Researcher: Which surface does the binder cover? The target is a phage tail assembly chaperone-like domain-containing protein from Pseudomonas, and the binder is a nanobody. Both chains are numbered sequentially from their first residue.
Target sequence: MKKYIVFDESGALEARLLEGIHTIPVGAVPVTDELWNRTIQELDGVWKIDDNGLVIKDIPLVVIDQAALERAWRDRRIEDIKWLRERHRDEQDLQMTTTLTSSKFLELLAYMQALRDWPQSTEFPDQTERPVAPAWLTDDS
Starting nanobody: DVQLQASGGGSVQAGGSLRLSCVASQNLSIFILVGWYRQVPGSQRERVALIRDGILYYAGSVEGRFTISRDNAKNSIYLQMNNLKPEDSAVYYCRAQNVFTYWGQGTQVTVSS

This is the structural model for those sequences.
């Protein structure tokens, strides 16, 4: 029993047909039993016909939104360290000796501002160009 | 308060070599990030080579031909440039960064065909 595949205008598989059961339209592509079974069993892509008339499986590439991941990293980093700024301000308001020196506090503020500005950088979202944390803040993981 | 002084540029024929140097006015070891960038007039500055946290990164166009290194004892950053091509002609800037970013003044590299 001869087996055929019909492709739509975009070249994607539209129907599978059997000679002797279905009416076979002009333009239907004859296929082997092996290819026929693959189009039924393999669901990890879109079956298409290419410009050369070859039946292929077009498996979509996974597209990772690197910019969104990098914004999430930036947001989490700010959230993780903002308590240091809050504590310093509380200590100042209470007229206490602050835990961070003025020099370290300036570095913290500069780092937090660089994190806020990171998505506007021309290097964004390249992780090798991320803002550099102060050495006293860095957790080497 | 940190100054970087770049040197070692010049004119060379294609296939030749140059070594760029960049000397920091203060202890280089405080900078987790050092690098070399280049700029042709009318274009954006592009990264050539970078050392960040001990890991080396190179632009694809220079990989295998250029070598970045740093010598903290001499407060110096180096770029060894081999097998130079006319498209390598640019002003080369060194960079050193902790929380703050510092740039050198640039050194001109000209490669003639």
């Amino acid at each position: 029993m001869k087996k055929y595949i019909v492709f739509d205008e975009s070249g994607a598989l539209e129907a599978r047909l059997l000679e002797g059961i279905h009416t076979i339209p002009v333009g239907a592509v004859p296929v082997t039993d092996e290819l026929w079974n693959r189009t039924i069993q393999e669901l990890d892509g879109v079956w298409k016909i290419d410009d050369n008339g070859l039946v292929i499986k077009d498996i979509p590439l996974v597209v990772i939104d690197q910019a969104a991941l990098e914004r999430a990293w930036r947001d989490r980093r700010i959230e993780d360290i903002k308590w240091l700024r809050e504590r310093h301000r509380d200590e100042q308001d209470l007229q206490m000796t602050t835990t961070l020196t003025s020099s370290k506090f300036l570095e913290l503020l500069a780092y937090m501002q660089a994190l806020r500005d990171w998505p506007q950088s021309t290097e964004f979202p390249d992780q090798t160009e991320r803002p550099v944390a102060p050495a006293w803040l860095t957790d080497d993981s | 308060d940190v100054q970087l002084q770049a040197s070692g540029g010049g004119s060379v024929q294609a296939g030749g070599s140059l070594r760029l140097s960049c000397v920091a006015s203060q202890n280089l070891s405080i900078f987790i990030l050092v690098g070399w960038y280049r700029q042709v007039p009318g274009s954006q500055r592009e990264r050539v080579a970078l050392i960040r946290d001990g890991i080396l990164y190179y632009a694809g166009s220079v990989e295998g031909r250029f070598t970045i290194s740093r010598d903290n004892a001499k407060n110096s950053i180096y770029l060894q440039m081999n097998n130079l091509k006319p498209e390598d002609s640019a002003v080369y800037y060194c960079r050193a960064q902790n929380v703050f970013t510092y740039w050198g003044q640039g050194t001109q590299v000209t490669v003639s065909s």

Modeller: It covers a helical stretch of the target, Leu106 to Tyr111, and a loop from Thr122 to Pro134. The loop mixes acidic residues (Glu123, Asp126, Glu129) with greasy ones (Val132, Pro134). In the starting design, the binder's Arg47 and Arg95 form salt bridges with the target's Glu129, and Arg47 also pairs with Asp126. Arg52 hydrogen-bonds to the loop's backbone, Ile32 and Leu33 pack on Val132, and Val99 and Phe100 sit against the helix. Structures and binding outcomes alike are computed here; nothing is measured in a laboratory.

Researcher: The starting design is the first incumbent. In trial 1, does Leu50→Tyr, in CDR2, reduce how well the binder holds onto the target?

Modeller: Yes, the predicted hold is reduced by a large margin, so the incumbent stays. Leu50 makes only slight contact with the target's Thr128 and Glu129. With Tyr50 the model has no reliable placement for the complex, so no new contacts can be read. Tyrosine's extra bulk may be hard to fit here.

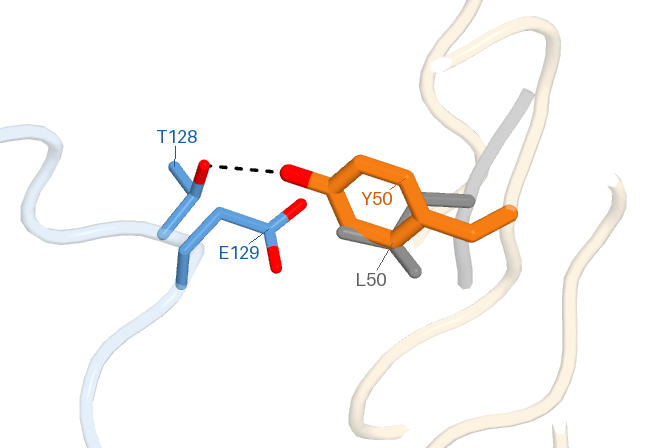
Close-up of Leu50→Tyr near target residues Thr128 and Glu129, with the old side chain in gray, the new one in orange and the target's residues in blue. The close-ups each come from a single predicted structure, whose polar contacts are dashed; the description keeps to bonds found in a majority of the models.

Researcher: For trial 2, help me understand the effect of Arg95→Leu, in CDR3, on how well the binder recognises the target.

Modeller: Recognition suffers badly in the prediction, and the incumbent stays. Arg95 forms a salt bridge with the target's Glu129. Leucine has no charge to offer that acid, which probably contributes to the loss, though the variant's own pose is too uncertain to inspect.

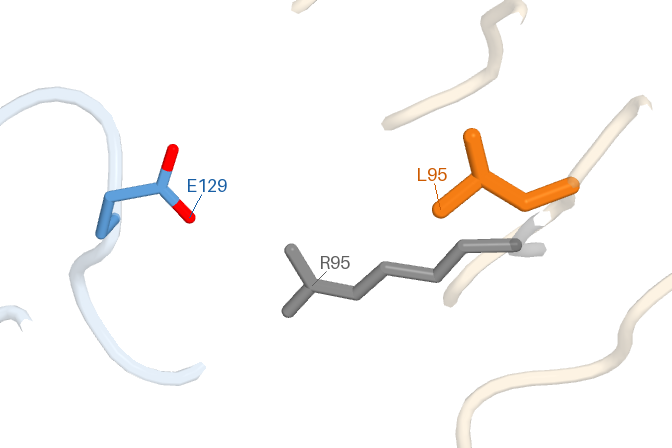
Close-up of Arg95→Leu beside the target's Glu129.

Researcher: Trial 3 tries a polar replacement. Does the Arg95→Asn variant still hold onto the target as well as before?

Modeller: No, it is predicted to hold on far less well, and the incumbent is unchanged. Asparagine is polar but neutral, so it too gives up the salt bridge with Glu129. Polarity alone does not seem to stand in for the positive charge. Again, the model commits to no clear pose.

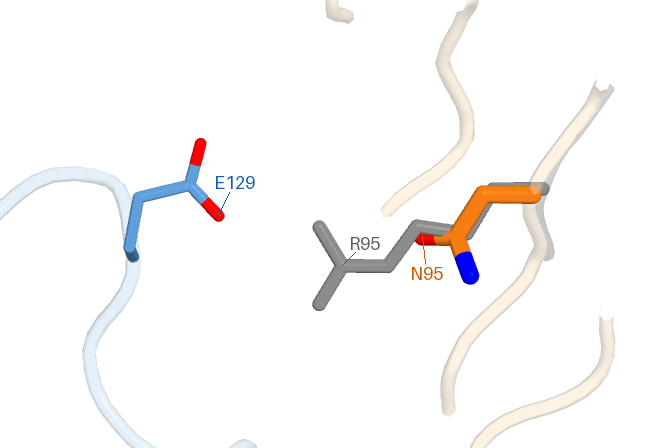
Close-up of Arg95→Asn beside the target's Glu129.

Researcher: Trial 4: rate Val99→Phe, in CDR3, as a modification to the binder's binding.

Modeller: Harmful, most likely, and strongly so in the prediction; the incumbent stays. Val99 packs against the target's Glu107, Ala110, Tyr111 and Pro134. Phenylalanine is also hydrophobic but much larger, so the likelier problem is size, not greasiness. With no dependable pose for Phe99, that remains an inference.

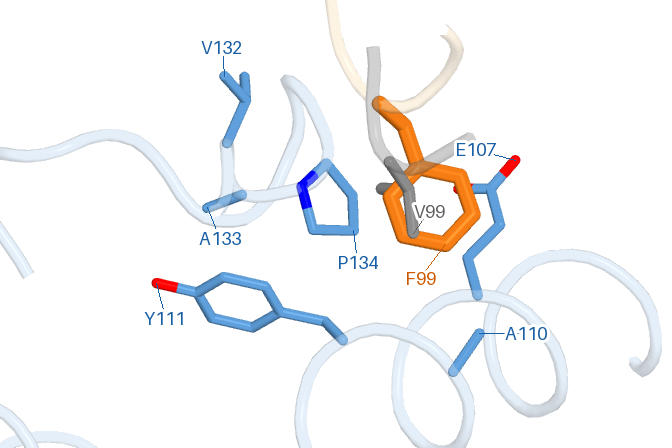
Close-up of Val99→Phe among target residues Glu107, Ala110, Tyr111 and Pro134.

Researcher: Trial 5 pairs Ile32→Gln in CDR1 with Arg52→Lys in CDR2. Does the pair reduce how well the binder holds onto the target?

Modeller: Yes, the predicted hold drops sharply, and neither mutation is kept. Ile32 packs on the target's Val132, while Arg52 hydrogen-bonds to the backbone of Thr128, Arg130 and Pro131 and packs on Thr128 and Arg130. Glutamine is less hydrophobic than isoleucine, and lysine keeps arginine's charge but not its shape. The two changes arrive together, so the damage cannot be assigned to either.

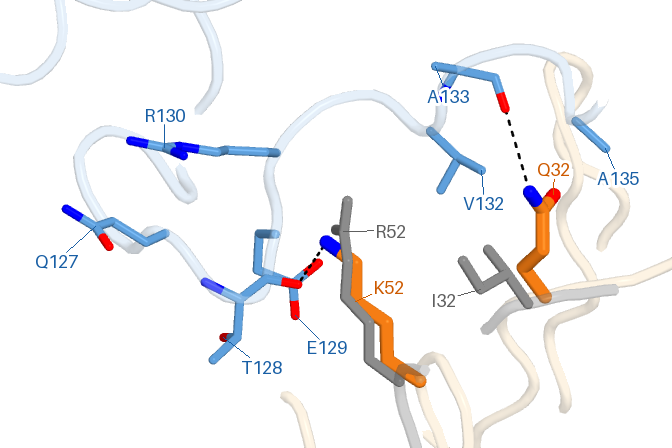
Close-up of Ile32→Gln and Arg52→Lys, with target residues including Thr128, Arg130 and Val132.

Researcher: In trial 6, what is the effect of Leu50→Phe together with Asn98→His, in CDR3, on how well the binder recognises the target?

Modeller: Recognition suffers, plainly but less drastically, according to the prediction. The incumbent stays. Phe50 now packs on the target's Thr128, where Leu50 has only a light touch. His98 makes slight contact with Glu107 and Val132; Asn98 grazes Val132 alone. Elsewhere, Arg47 gains packing on Glu129 but Leu33 loses its packing on Val132. That loss may matter, but the contacts do not settle which mutation is to blame.

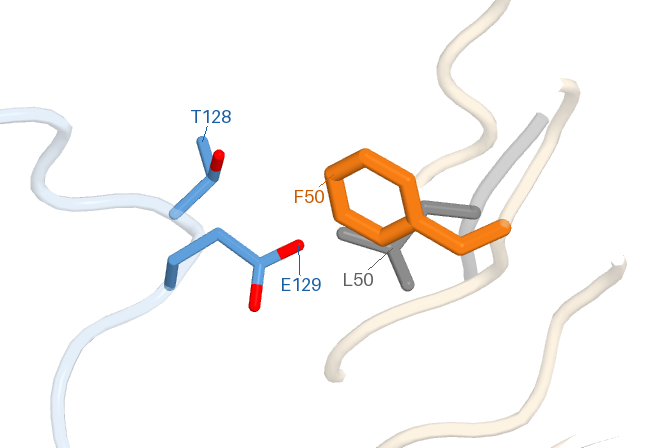
Close-up of Leu50→Phe near target residues Thr128 and Glu129.

Researcher: Trial 7 returns to CDR2. Does the Arg52→Leu variant still hold onto the target as well as before?

Modeller: No, the prediction has it holding on far less well, so the incumbent remains. Leucine's side chain cannot hydrogen-bond, so Arg52's links to the backbone of Thr128, Arg130 and Pro131 cannot be replaced in kind. This mutation stands alone, so the loss does belong to position 52.

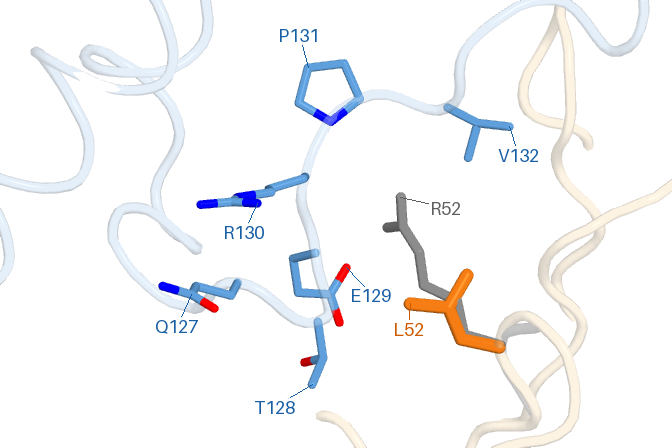
Close-up of Arg52→Leu, laid onto the earlier design's pose, near target residues Thr128, Arg130 and Pro131.

Researcher: Trial 8: rate Ile32→Trp as a modification to the binder's binding.

Modeller: Harmful, most likely, with a large predicted loss; the incumbent stays. Ile32 packs on the target's Val132. Tryptophan can also make hydrophobic contact, but it is far bulkier, and that bulk may be what the site resists. The model gives no trustworthy position for it.

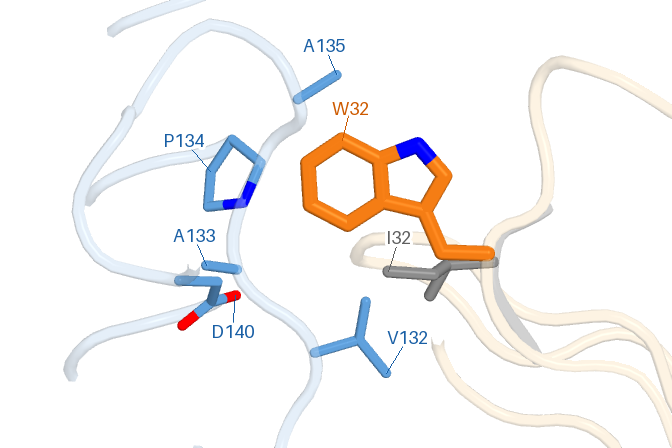
Close-up of Ile32→Trp near target residues Val132, Ala133 and Pro134.

Researcher: Trial 9 changes two CDR3 residues, Asn98→Arg and Phe100→Tyr. Does this reduce how well the binder holds onto the target?

Modeller: Yes, the hold is much reduced in the prediction, and both mutations are dropped. Asn98 only grazes Val132, whereas Phe100 packs on the target's Ala110. Arginine adds length and charge at 98; tyrosine adds a hydroxyl at 100. Without a settled pose or the single mutations, the cause stays open.

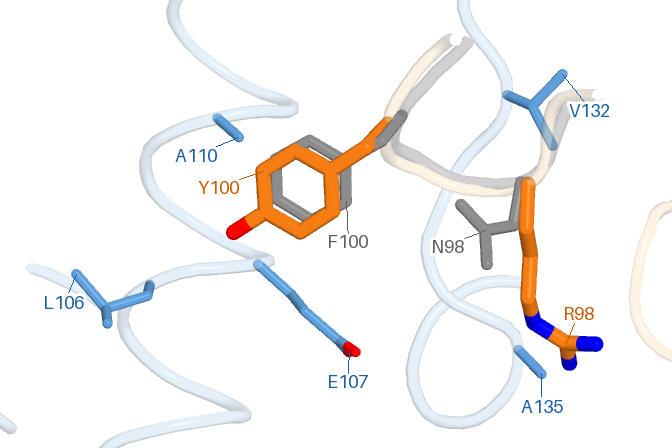
Close-up of Asn98→Arg and Phe100→Tyr near target residues Glu107, Ala110 and Val132.

Researcher: For trial 10, help me understand the effect of Arg52→Thr with Asn98→Ile on how well the binder recognises the target.

Modeller: Recognition is predicted to suffer heavily, and the incumbent stays. Threonine is much shorter than arginine and uncharged, so it probably cannot cover the same stretch of loop backbone. Isoleucine replaces a polar residue that touches Val132 only lightly. Its share of the loss is unknown.

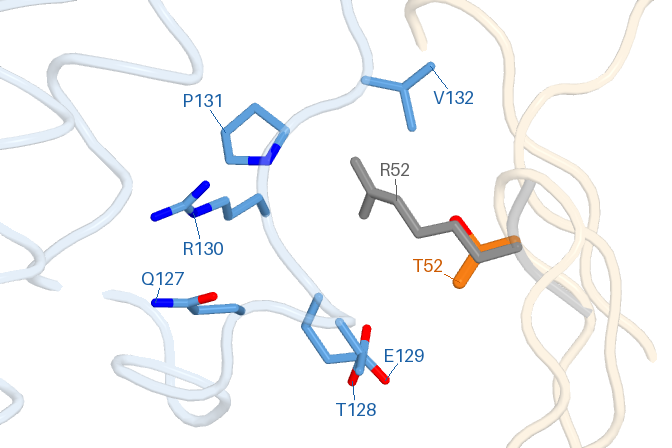
Close-up of Arg52→Thr, laid onto the earlier design's pose, near target residues Thr128, Arg130 and Pro131.

Researcher: In trial 11, does the variant with Leu50→Asn and Arg95→His still hold onto the target as well as before?

Modeller: No, it holds on less well by prediction, a plain loss but not one of the largest. The incumbent stays. Asn50 gains a hydrogen bond to the target's Glu129, yet His95 keeps no lasting contact, so the salt bridge from Arg95 is gone. One reading is that the new hydrogen bond does not make up for the lost ion pair, though the mutations are not tested apart.

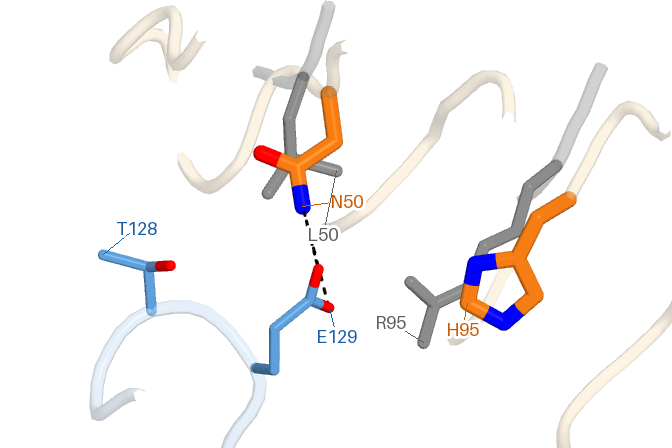
Close-up of Leu50→Asn and Arg95→His near target residues Thr128 and Glu129.

Researcher: Trial 12: rate Arg52→His plus Arg95→Lys as a modification to the binder's binding.

Modeller: Harmful, most likely, and by a wide predicted margin; the incumbent is kept. Histidine is smaller than arginine and may not reach all of Arg52's backbone partners. Lys95 keeps a positive charge that could suit Glu129, but no reliable pose shows whether it does. The pair therefore says little about lysine at 95 by itself.

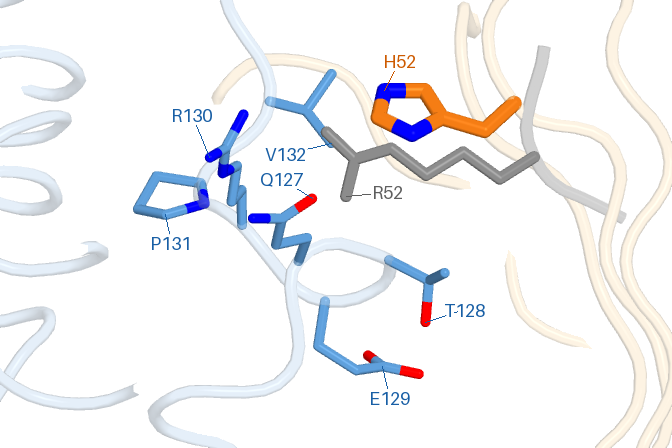
Close-up of Arg52→His near target residues Thr128, Arg130 and Pro131.

Researcher: Trial 13 combines Arg52→Tyr and Val99→His. Does it reduce how well the binder holds onto the target?

Modeller: Yes, the predicted hold falls steeply, and the incumbent stays. Tyrosine lacks arginine's charge at 52, and histidine is larger and more polar than the valine that packs against the helix. Either change could hurt, and this trial cannot separate them.

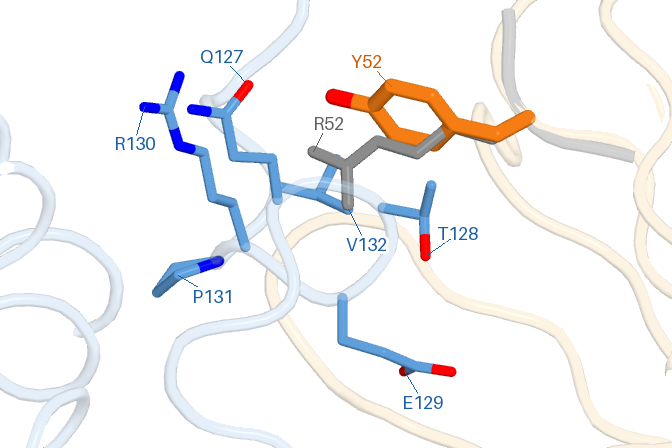
Close-up of Arg52→Tyr, laid onto the earlier design's pose, near target residues Thr128, Arg130 and Pro131.

Researcher: What is the effect of Tyr57→Pro, in CDR2, on how well the binder recognises the target in trial 14?

Modeller: Recognition suffers, a plain loss in the prediction, so the incumbent stays. Tyr57 packs on the target's Thr128; Pro57 has no lasting contact. Leu56 takes up packing on Thr128, but Leu33 loses its packing on Val132. The smaller proline probably cannot replace the tyrosine's contact surface.

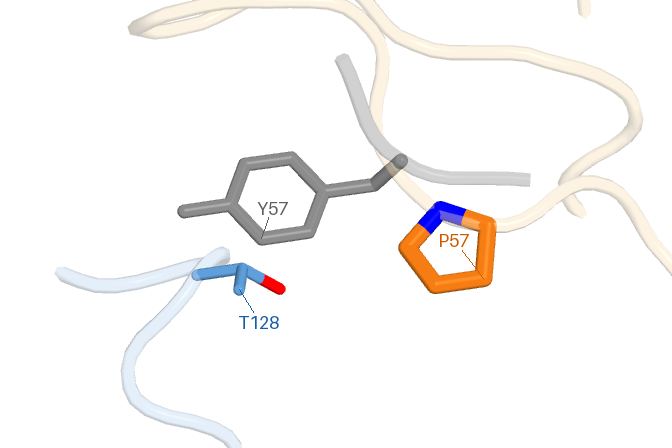
Close-up of Tyr57→Pro beside the target's Thr128.

Researcher: Trial 15 isolates one half of an earlier pair. Does the Arg52→Tyr variant still hold onto the target as well as before?

Modeller: No, it is predicted to hold on far less well, and the incumbent stays. So Arg52→Tyr is damaging without any help from a change at 99. Tyrosine can pack and hydrogen-bond, but it has no positive charge and a different shape, and evidently does not substitute for Arg52 in the model.

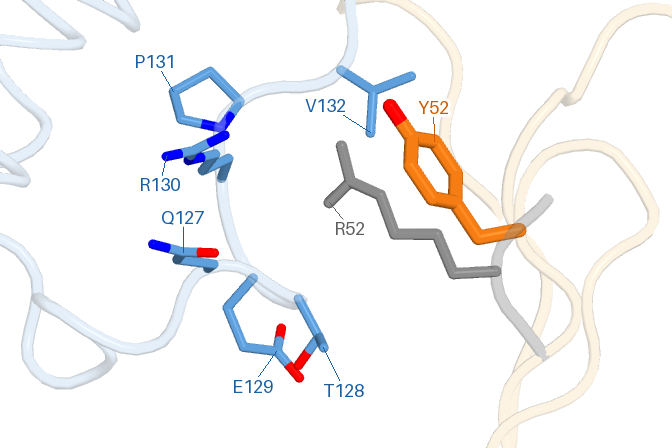
Close-up of Arg52→Tyr near target residues Thr128, Arg130 and Pro131.

Researcher: Trial 16: rate Leu33→Lys, in CDR1, as a modification to the binder's binding.

Modeller: Beneficial, most likely; the prediction improves plainly, and this variant becomes the incumbent. Leu33 packs on the target's Val132. Lys33 keeps that packing and adds a salt bridge with Glu129, packing on Glu129 and a hydrogen bond to its backbone. A positive charge beside an acid is a likely reason for the gain. Around it, Arg47 packs on Glu129, Leu50 packs on Thr128 and Arg95 adds a salt bridge with Glu123, while Gln97 loses its packing on Val132.

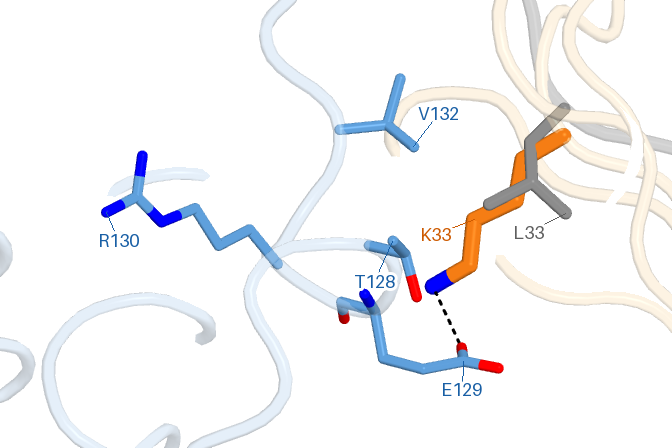
Close-up of Leu33→Lys near target residues Thr128, Glu129, Arg130 and Val132.

Researcher: With Lys33 now in place, does trial 17's Tyr57→Asn reduce how well the binder holds onto the target?

Modeller: Yes, the predicted hold is plainly reduced, and the Lys33 design stays the incumbent. Tyr57 packs on the target's Thr128, but Asn57 only brushes it, and Arg47 loses its packing on Glu129. Asparagine is smaller and has no aromatic ring, so it likely offers too little surface.

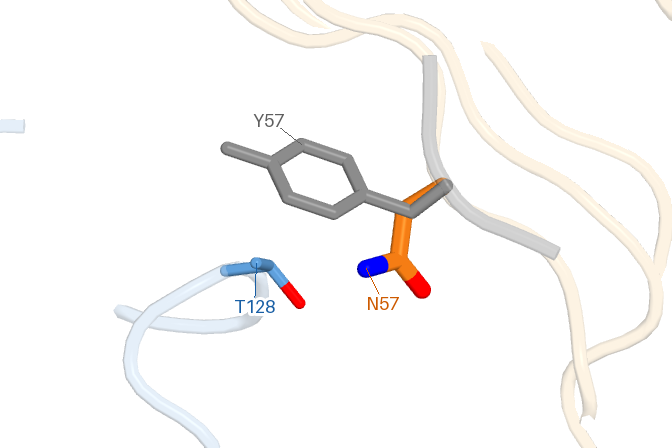
Close-up of Tyr57→Asn beside the target's Thr128.

Researcher: For trial 18, help me understand the effect of Ile32→Pro with Phe100→Tyr, added to Lys33, on how well the binder recognises the target.

Modeller: Recognition improves plainly in the prediction, and both mutations are carried forward in a new incumbent. Pro32 still packs on the target's Val132, and Tyr100 still packs on Ala110, just as their predecessors do. The contacts therefore don't explain the gain, and neither mutation can claim it alone.

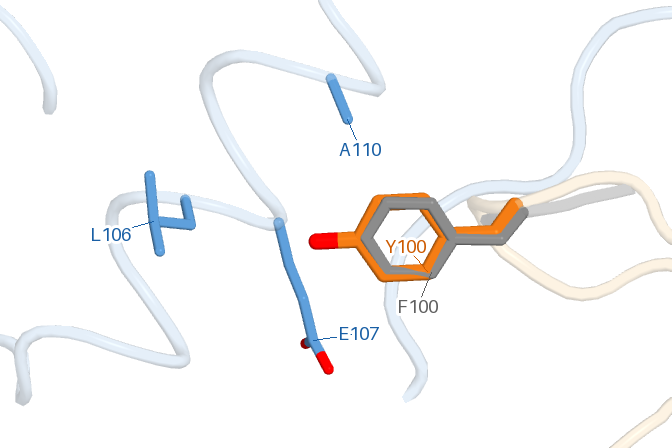
Close-up of Phe100→Tyr near target residues Leu106, Glu107 and Ala110.

Researcher: Which design finishes as the overall best?

Modeller: The last incumbent, carrying Ile32→Pro, Leu33→Lys and Phe100→Tyr. It is predicted to bind far better than the starting design, with moderate confidence in the interface. Whether it truly binds is unknown.
Final nanobody: DVQLQASGGGSVQAGGSLRLSCVASQNLSIFPKVGWYRQVPGSQRERVALIRDGILYYAGSVEGRFTISRDNAKNSIYLQMNNLKPEDSAVYYCRAQNVYTYWGQGTQVTVSS

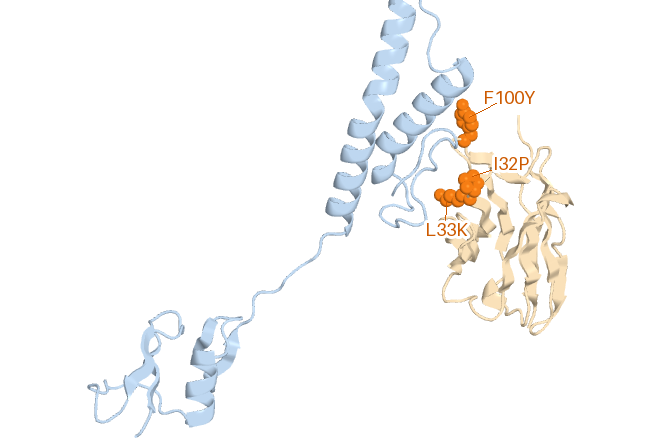
The whole final complex, with the target in pale blue, the binder in pale orange, and the changed side chains Pro32, Lys33 and Tyr100 as orange spheres.

Researcher: What does this target want from a binder?

Modeller: The predictions favor positive charge facing the acidic loop. Lys33 and Arg95 both pair with Glu129, and Arg95 also reaches Glu123. Leucine or asparagine at 95 is costly; histidine and lysine there are tried only alongside other changes. Arg47 pairs with Asp126 and Glu129 too, but is never varied.

Position 52 favors arginine, whose side chain hydrogen-bonds to the loop backbone. Leucine and tyrosine fail there on their own, and lysine, threonine and histidine fail in pairs. Position 57 favors tyrosine's broad surface on Thr128 over proline or asparagine.

Against Val132 and the helix, the predictions favor modest hydrophobic residues: valine at 99, and isoleucine or proline at 32, where tryptophan is too much. Tyrosine at 100 is acceptable in the best design, though its own effect is unresolved. Leucine remains the safest choice at 50, since tyrosine alone does badly and phenylalanine and asparagine do worse in pairs. Position 98 is never tested alone, so it supports no firm rule.

The things to avoid, then, are removing the charge at 95, replacing Arg52, and forcing large aromatics into 32, 50 or 99.